The target was small nuclear ribonucleoprotein E.

Target sequence: MAYKGPAKVQKVMVQPINLIFRYLQNRSRVQVWIYENITTRIEGHIVGFDEYMNLVLDDAEEFNIKTKNRKELGRIMMKGDNITLIQSLDSTNSSG

Starting nanobody binder, numbered sequentially along the chain: QVKLQESGGGLVQPGGSLRLSCASSVPISSFSFLGWYRQAPGKQRELVAGILRGGTTGYADSVKGRFTISRDDAKNTVFLQMNSLTTEDTAVYYCNANRFAGSSFYEYWGQGTQVTVSS

Predicted structure:
Amino acid sequence: MAYKGPAKVQKVMVQPINLIFRYLQNRSRVQVWIYENITTRIEGHIVGFDEYMNLVLDDAEEFNIKTKNRKELGRIMMKGDNITLIQSLDSTNSSG
Amino acid sequence: QVKLQESGGGLVQPGGSLRLSCASSVPISSFSFLGWYRQAPGKQRELVAGILRGGTTGYADSVKGRFTISRDDAKNTVFLQMNSLTTEDTAVYYCNANRFAGSSFYEYWGQGTQVTVSS
Repeated sequence: MAYKGPAKVQKVMVQPINLIFRYLQNRSRVQVWIYENITTRIEGHIVGFDEYMNLVLDDAEEFNIKTKNRKELGRIMMKGDNITLIQSLDSTNSSG
Repeated sequence: QVKLQESGGGLVQPGGSLRLSCASSVPISSFSFLGWYRQAPGKQRELVAGILRGGTTGYADSVKGRFTISRDDAKNTVFLQMNSLTTEDTAVYYCNANRFAGSSFYEYWGQGTQVTVSS
């Protein structure tokens, strides 16, 4: 299943591949920010990625930061073009 | 079917080097990610090095500067050059390949090769 963000997405930020590699290595649960969507985040564990920053997340959830509602998504694929930012949820660790 | 076969493991003294190979039964250009994991006794399997189809590489902090991942698409082989080995590098090393195909994601694993660093 692929999660698709808004049409005509322009990336605001490009995440370094080395950061995604570290999240995969550490089995980190991450929060993924979606281009032009400031209220909905996708959370999950990275199990794979490619050179275009397409991601596969396991145990994924949709999280609305205003309402605090969560929706279980299972395993999903996210297209790199729709991703603005990826952050670890394992404490306050900021990306390097 | 896709088969990955590791080779090049063995016993080596601290400070030594080994070169691991992972031969693929299909063109490695078909994979989006190729990587080496390792698992030491009593520990969880950890990602050591990875290389994307575009050539970008990544390394665990514990091996940066000592290990180099590379690929030879003509030989359908991915390599791990391991230099300056220590006893902390003792583990079974596994080849991993991932492929995105449409909306599907496939993972493939080799059976592993033992690396033992001991005086």

All structures and effects on binding described here were computed, not measured.

## Variant 1: L52G

The L52G variant of the binder was predicted to lose a great deal of affinity. In CDR2, Leu52 had rested against the target's Ile17, Phe49, Asp50 and Glu51. With glycine there, the binder could not be placed reliably on the target, which suggested that the leucine side chain was an important anchor. The starting design remained the running best.

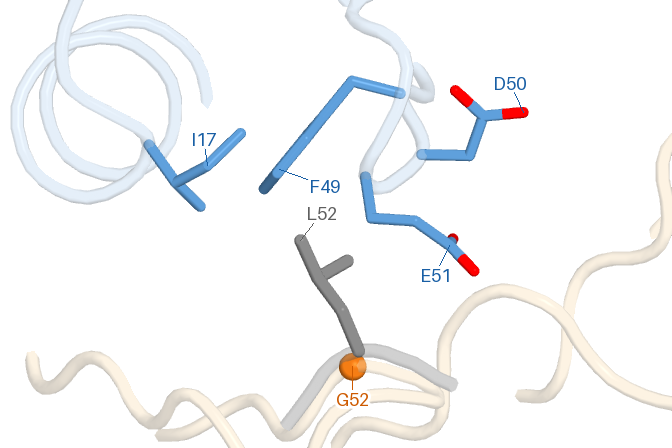
The L52G replacement, with the old side chain in gray, the new residue in orange and the target's Ile17, Phe49, Asp50 and Glu51 in blue. Throughout, dashed lines are the polar contacts of just the one model drawn; the discussion ignores those that don't recur across predictions.

## Variant 2: F100W

Introducing F100W into the binder lowered its predicted affinity for the target. Phe100, in CDR3, had lain against the target's Phe49, Asp50, Asn54, Val56 and Met77. Tryptophan no longer touched Asn54, and a backbone hydrogen bond from the binder's Arg45 to the target's Arg27 also disappeared. The larger ring may have been too bulky to settle into this patch, and it was not kept.

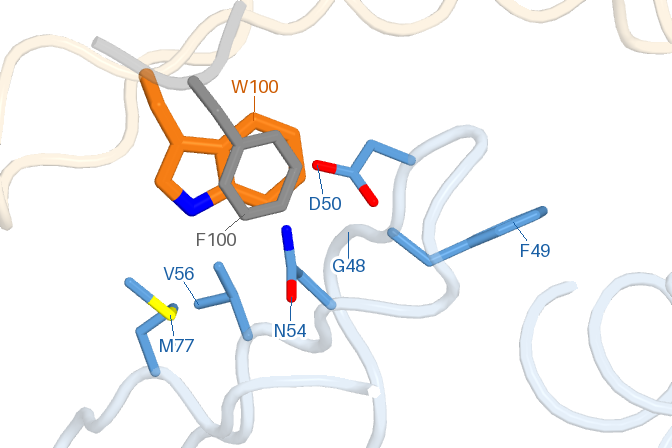
F100W beside the target's Phe49, Asp50, Asn54, Val56 and Met77.

## Variant 3: N98K

All told, the N98K variant was predicted to bind the target more strongly. Asn98 in CDR3 had only grazed the target's Val47, whereas lysine lay against the neighboring Gly48. The binder's Phe100 also gained contact with the target's Leu55. No salt bridge appeared, so lysine's longer reach may have mattered more than its charge. N98K was carried forward in the running best.

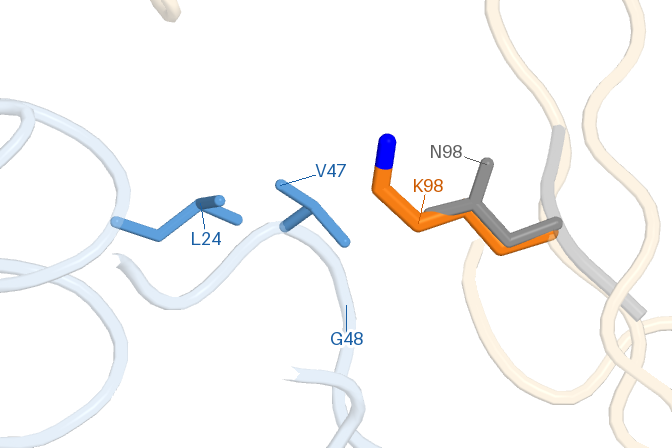
N98K with the target's Leu24, Val47 and Gly48.

## Variant 4: L52S

The L52S variant lost much of the running best's predicted affinity. Leucine's contacts with the target's Ile17, Phe49, Asp50 and Glu51 gave way, as with glycine, to a complex too uncertain to interpret. Serine is short and polar, and probably could not cover the nonpolar surface that leucine had buried. Leu52 stayed.

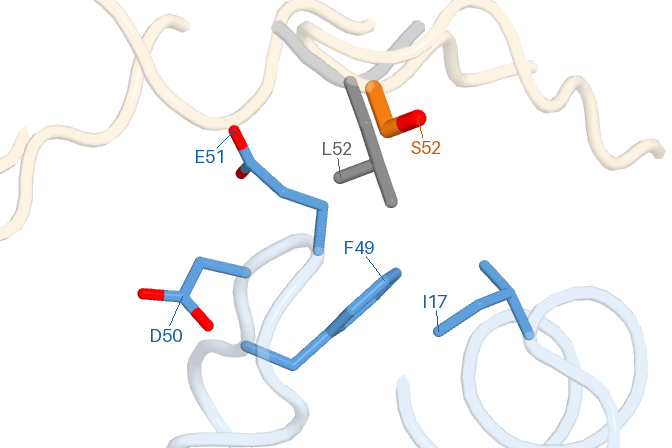
L52S near the target's Ile17, Phe49, Asp50 and Glu51.

## Variant 5: F105I

Introducing F105I sharply lowered the binder's computed affinity. Phe105 in CDR3 had covered the target's Gly48 and Val56, while isoleucine met Val47 and Val56. The binder's Ser103 gained contact with the target's Ile76 and Met77, but binder Leu52 lost target Asp50, and binder Phe100 lost target Asn54 and Leu55. A flat ring plausibly suited the strand surface at Gly48 better than a branched side chain did. The replacement was dropped.

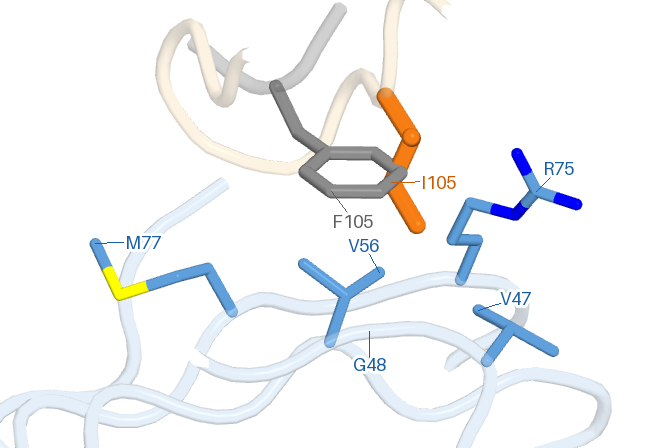
F105I beside the target's Val47, Gly48, Val56 and Met77.

## Variant 6: G58F

The G58F variant was modelled as binding the target more strongly. Gly58 in CDR2 had hardly reached the target's Phe21, but the new ring fitted against Ile17, Asn18 and Phe21 on the target's helix and Phe49 on a strand. The binder's Phe33 also reached that Phe49, and hydrogen bonds involving backbone atoms joined binder Leu47 to target Gln25 and binder Lys98 to target Val47.

Some contacts went, including that of binder Leu52 with target Ile17, but filling a largely hydrophobic gap apparently outweighed them. The running best became N98K+G58F.

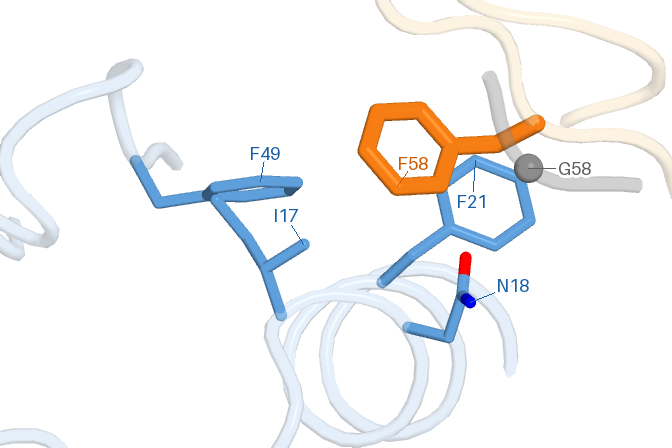
G58F with the target's Ile17, Asn18, Phe21 and Phe49.

## Variant 7: F58Y

The F58Y variant of the binder was predicted to lose affinity. Tyrosine still touched the target's Phe21 and made a hydrogen bond to Gln25, but it gave up Ile17, Asn18 and Phe49. The hydrogen bond from binder Lys98 to target Val47 was lost too. The hydroxyl seemed to draw the ring toward a polar partner at the cost of hydrophobic packing. Phe58 was retained.

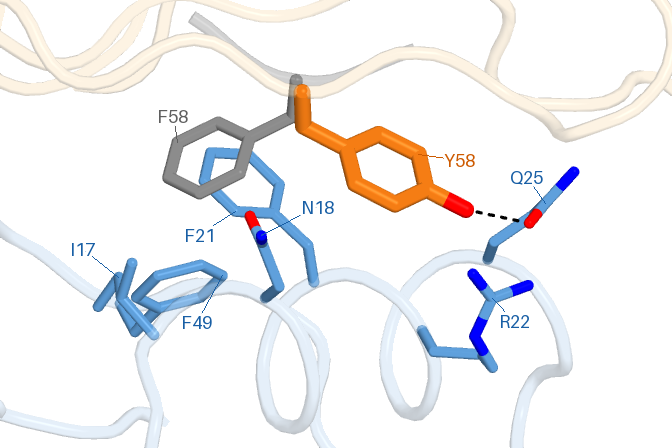
F58Y among the target's Ile17, Asn18, Phe21, Gln25 and Phe49.

## Variant 8: S32N

Introducing S32N left the binder's predicted affinity about where it was. Ser32 in CDR1 had only brushed the target's Asp50 and Glu51, and the longer asparagine made fuller contact with Asp50. Meanwhile, the binder's Lys98 lost its hold on the target's Val47 and Gly48, and a like-charge approach between binder Lys64 and target Arg22 was relieved. These changes may have offset each other, and the running best kept its serine.

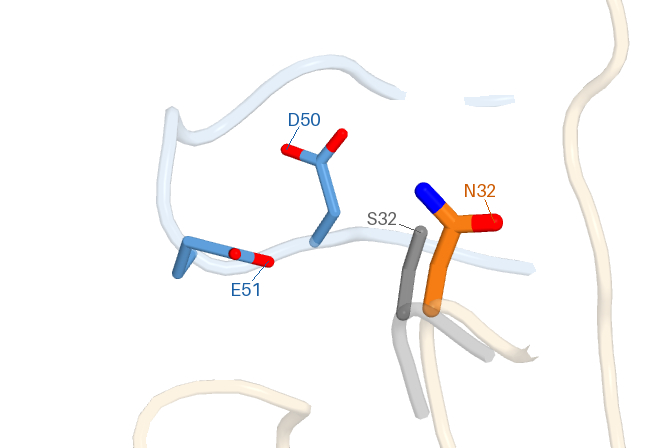
S32N next to the target's Asp50 and Glu51.

## Variant 9: F105E

Overall, the F105E variant was predicted to bind the target far more weakly. Glutamate kept contact with the target's Val56 and formed a salt bridge with its Arg75, but neither the new residue nor the binder's Lys98 lay against target Gly48 any longer. A charge pair was apparently a poor substitute for an aromatic face over these strands. Phe105 stayed in place.

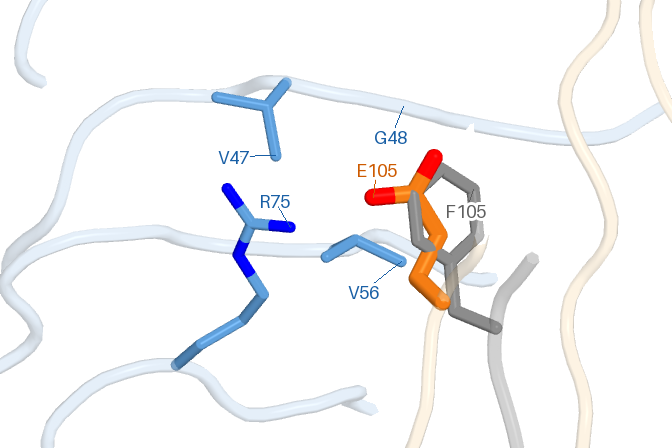
F105E with the target's Val47, Gly48, Val56 and Arg75.

## Variant 10: S103L

The S103L variant of the binder roughly kept its computed affinity. Ser103 in CDR3 had made only glancing contact with the target's Met77, and leucine did no more, while the binder's Phe100 lost contact with the target's Leu55. The added hydrophobic surface seemed to find nothing to bury itself against, and the replacement was not adopted.

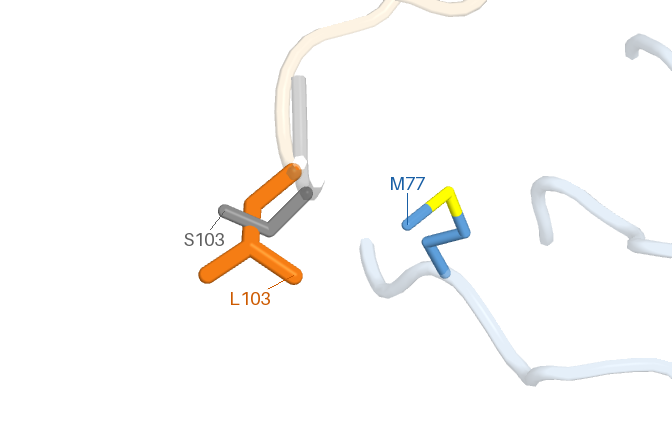
S103L near the target's Met77.

## Variant 11: F58V

Introducing F58V greatly lowered the binder's predicted affinity for the target. Where phenylalanine had spanned the target's Ile17, Asn18, Phe21 and Phe49, valine reached only Phe21. The binder's Phe33 also came away from the target's Leu24 and Phe49, and binder Lys98 lost its hydrogen bond to target Val47. Although hydrophobic, valine was probably too short to bridge helix and strand. The running best was unchanged.

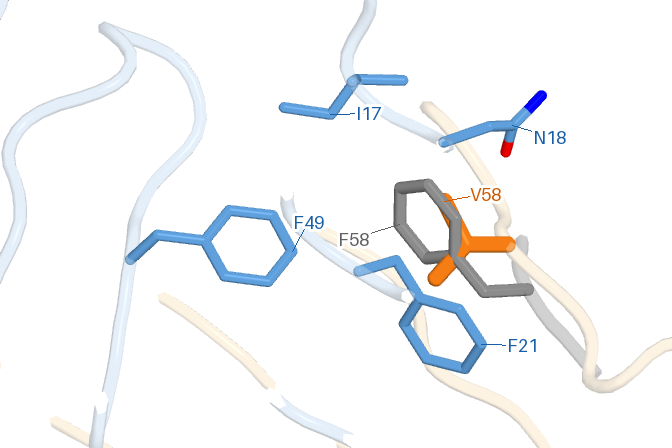
F58V beside the target's Ile17, Asn18, Phe21 and Phe49.

## Variant 12: L52F

All told, the L52F variant was expected to bind much more weakly. Phenylalanine touched the same target residues as leucine, namely Phe49, Asp50 and Glu51, and the binder's Gly54 gained a backbone hydrogen bond to that glutamate. However, the binder's Phe33 and Phe58 both lost the target's Phe49, and Phe33 lost target Leu24 as well. The extra bulk may have crowded these neighboring rings out of position. Leu52 was kept.

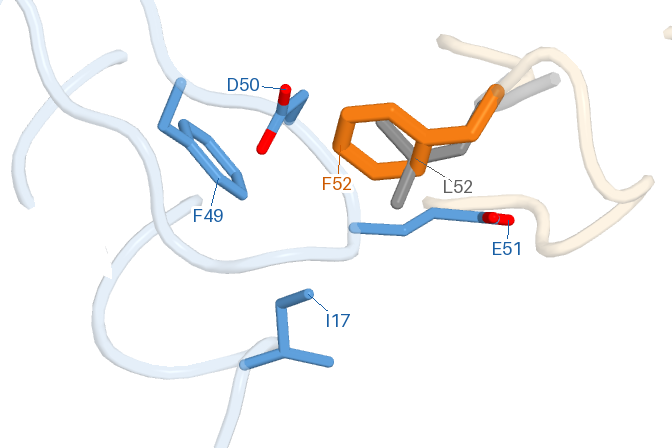
L52F with the target's Ile17, Phe49, Asp50 and Glu51.

## Variant 13: S103Y

The S103Y variant was predicted to retain about the same affinity. Tyrosine exchanged serine's faint contact with the target's Met77 for packing against its Lys79, with no changes elsewhere. Leaning on a flexible lysine, probably at the rim of the interface, seemed to add little. The replacement was not carried forward.

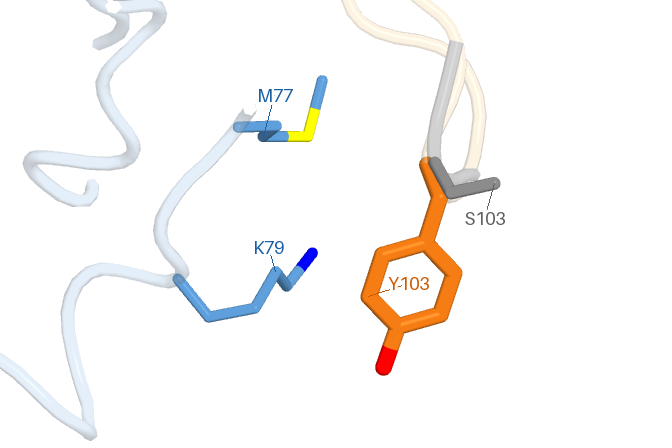
S103Y near the target's Met77 and Lys79.

## Variant 14: S103T

Introducing S103T made little difference to the binder's modelled affinity. Threonine, which adds just a methyl group to serine, likewise only skimmed the target's Met77. Contacts of binder Lys98 with target Gly48 and of binder Phe100 with target Leu55 disappeared without evident cost, suggesting that neither was essential. The running best stood.

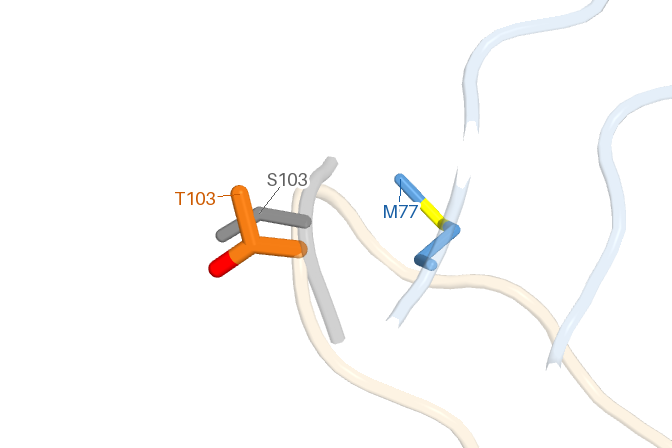
S103T beside the target's Met77.

## Variant 15: F100L

On balance, the F100L variant was predicted to bind the target more strongly. Leucine preserved the ring's contacts with the target's Phe49, Asp50, Asn54, Val56 and Met77 while letting go of Gly48 and Leu55. The binder's Lys98 also left target Gly48, but binder Phe33 gained target Phe21, and binder Leu52 regained target Ile17.

Taken with the tryptophan result, this suggested that a more compact hydrophobic side chain here let the rest of the binder sit better against the helix. The running best became N98K+G58F+F100L.

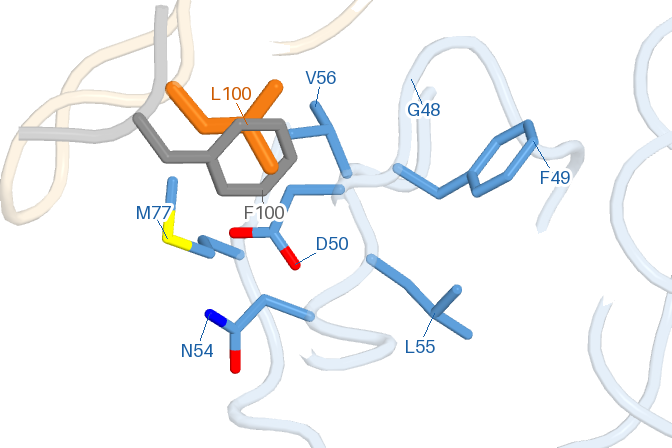
F100L among the target's Gly48, Phe49, Asp50, Asn54, Leu55, Val56 and Met77.

## Variant 16: S103D

The S103D variant of the binder held its predicted affinity roughly steady. Aspartate, like serine, scarcely met the target's Met77, and no other contacts changed. That a negative charge was tolerated as readily as aliphatic, aromatic and polar side chains implied that this position faced mostly toward solvent. Ser103 remained.

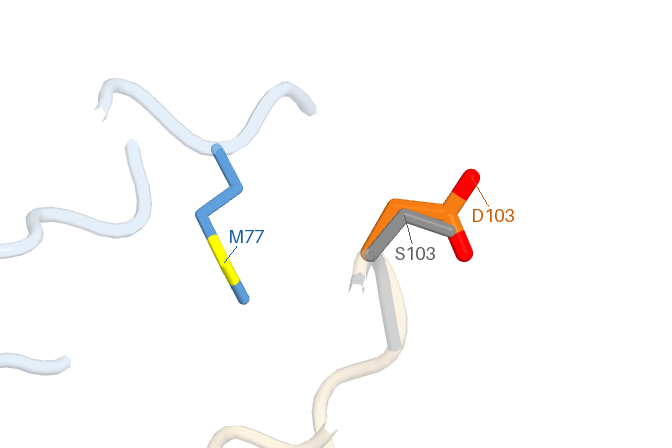
S103D with the target's Met77.

## Variant 17: F58W

Introducing F58W into the binder lowered its computed affinity. Tryptophan lay along the target's helix at Asn18, Phe21 and Gln25, but lost phenylalanine's contacts with Ile17 and Phe49. The binder's Phe33, Leu47 and Leu52 also parted from the target's Phe49, Phe21 and Asp50, respectively. Like tyrosine, the larger ring appeared to shift toward Gln25 instead of fitting between helix and strand, and it was not kept.

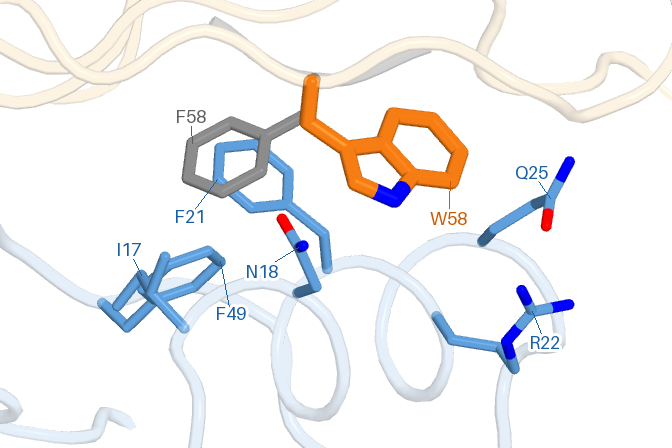
F58W beside the target's Ile17, Asn18, Phe21, Gln25 and Phe49.

## The resulting design

The best design overall was N98K+G58F+F100L. It was predicted to bind far more strongly than the starting nanobody, and its interface was modelled with confidence.

Final sequence: QVKLQESGGGLVQPGGSLRLSCASSVPISSFSFLGWYRQAPGKQRELVAGILRGGTTFYADSVKGRFTISRDDAKNTVFLQMNSLTTEDTAVYYCNAKRLAGSSFYEYWGQGTQVTVSS

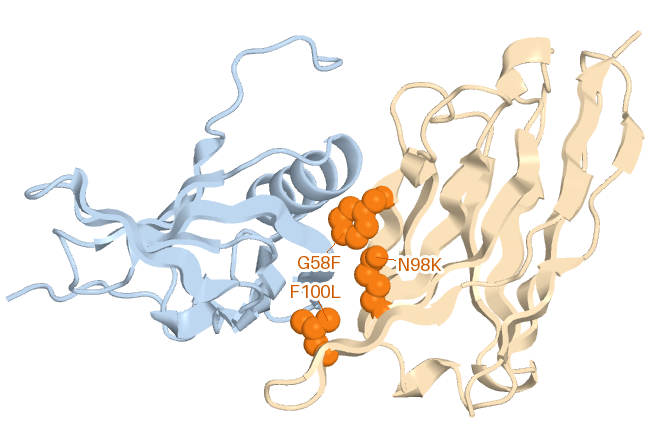
The whole final complex, with the target in pale blue, the binder in pale orange and the N98K+G58F+F100L side chains as orange spheres.

## What the predictions favored

The predictions favored closely sized hydrophobic side chains at binder positions 52, 58, 100 and 105. Leucine at 52, phenylalanine at 58 and leucine at 100 surrounded the target's Phe49, with Phe58 also reaching the target's helix at Ile17 and Phe21. Phenylalanine at 105 covered the target's strands at Gly48 and Val56.

Around this core, lysine was preferred to asparagine at binder position 98, where it ended up hydrogen-bonded to the backbone of the target's Val47. The binder's Phe33 and Leu47 added packing against the helix, its Gln44 and Arg45 hydrogen-bonded to target Arg27, and its Arg53 paired with target Glu51, although none of these was varied. The replacements tried at binder positions 32 and 103 made little difference.

The predictions argued against glycine, serine or phenylalanine at 52, against valine, tyrosine or tryptophan in place of phenylalanine at 58, against tryptophan at 100, and against trading the ring at 105 for isoleucine or glutamate. At the core positions, they favored keeping a snug nonpolar fit over exchanging it for a new hydrogen bond or salt bridge.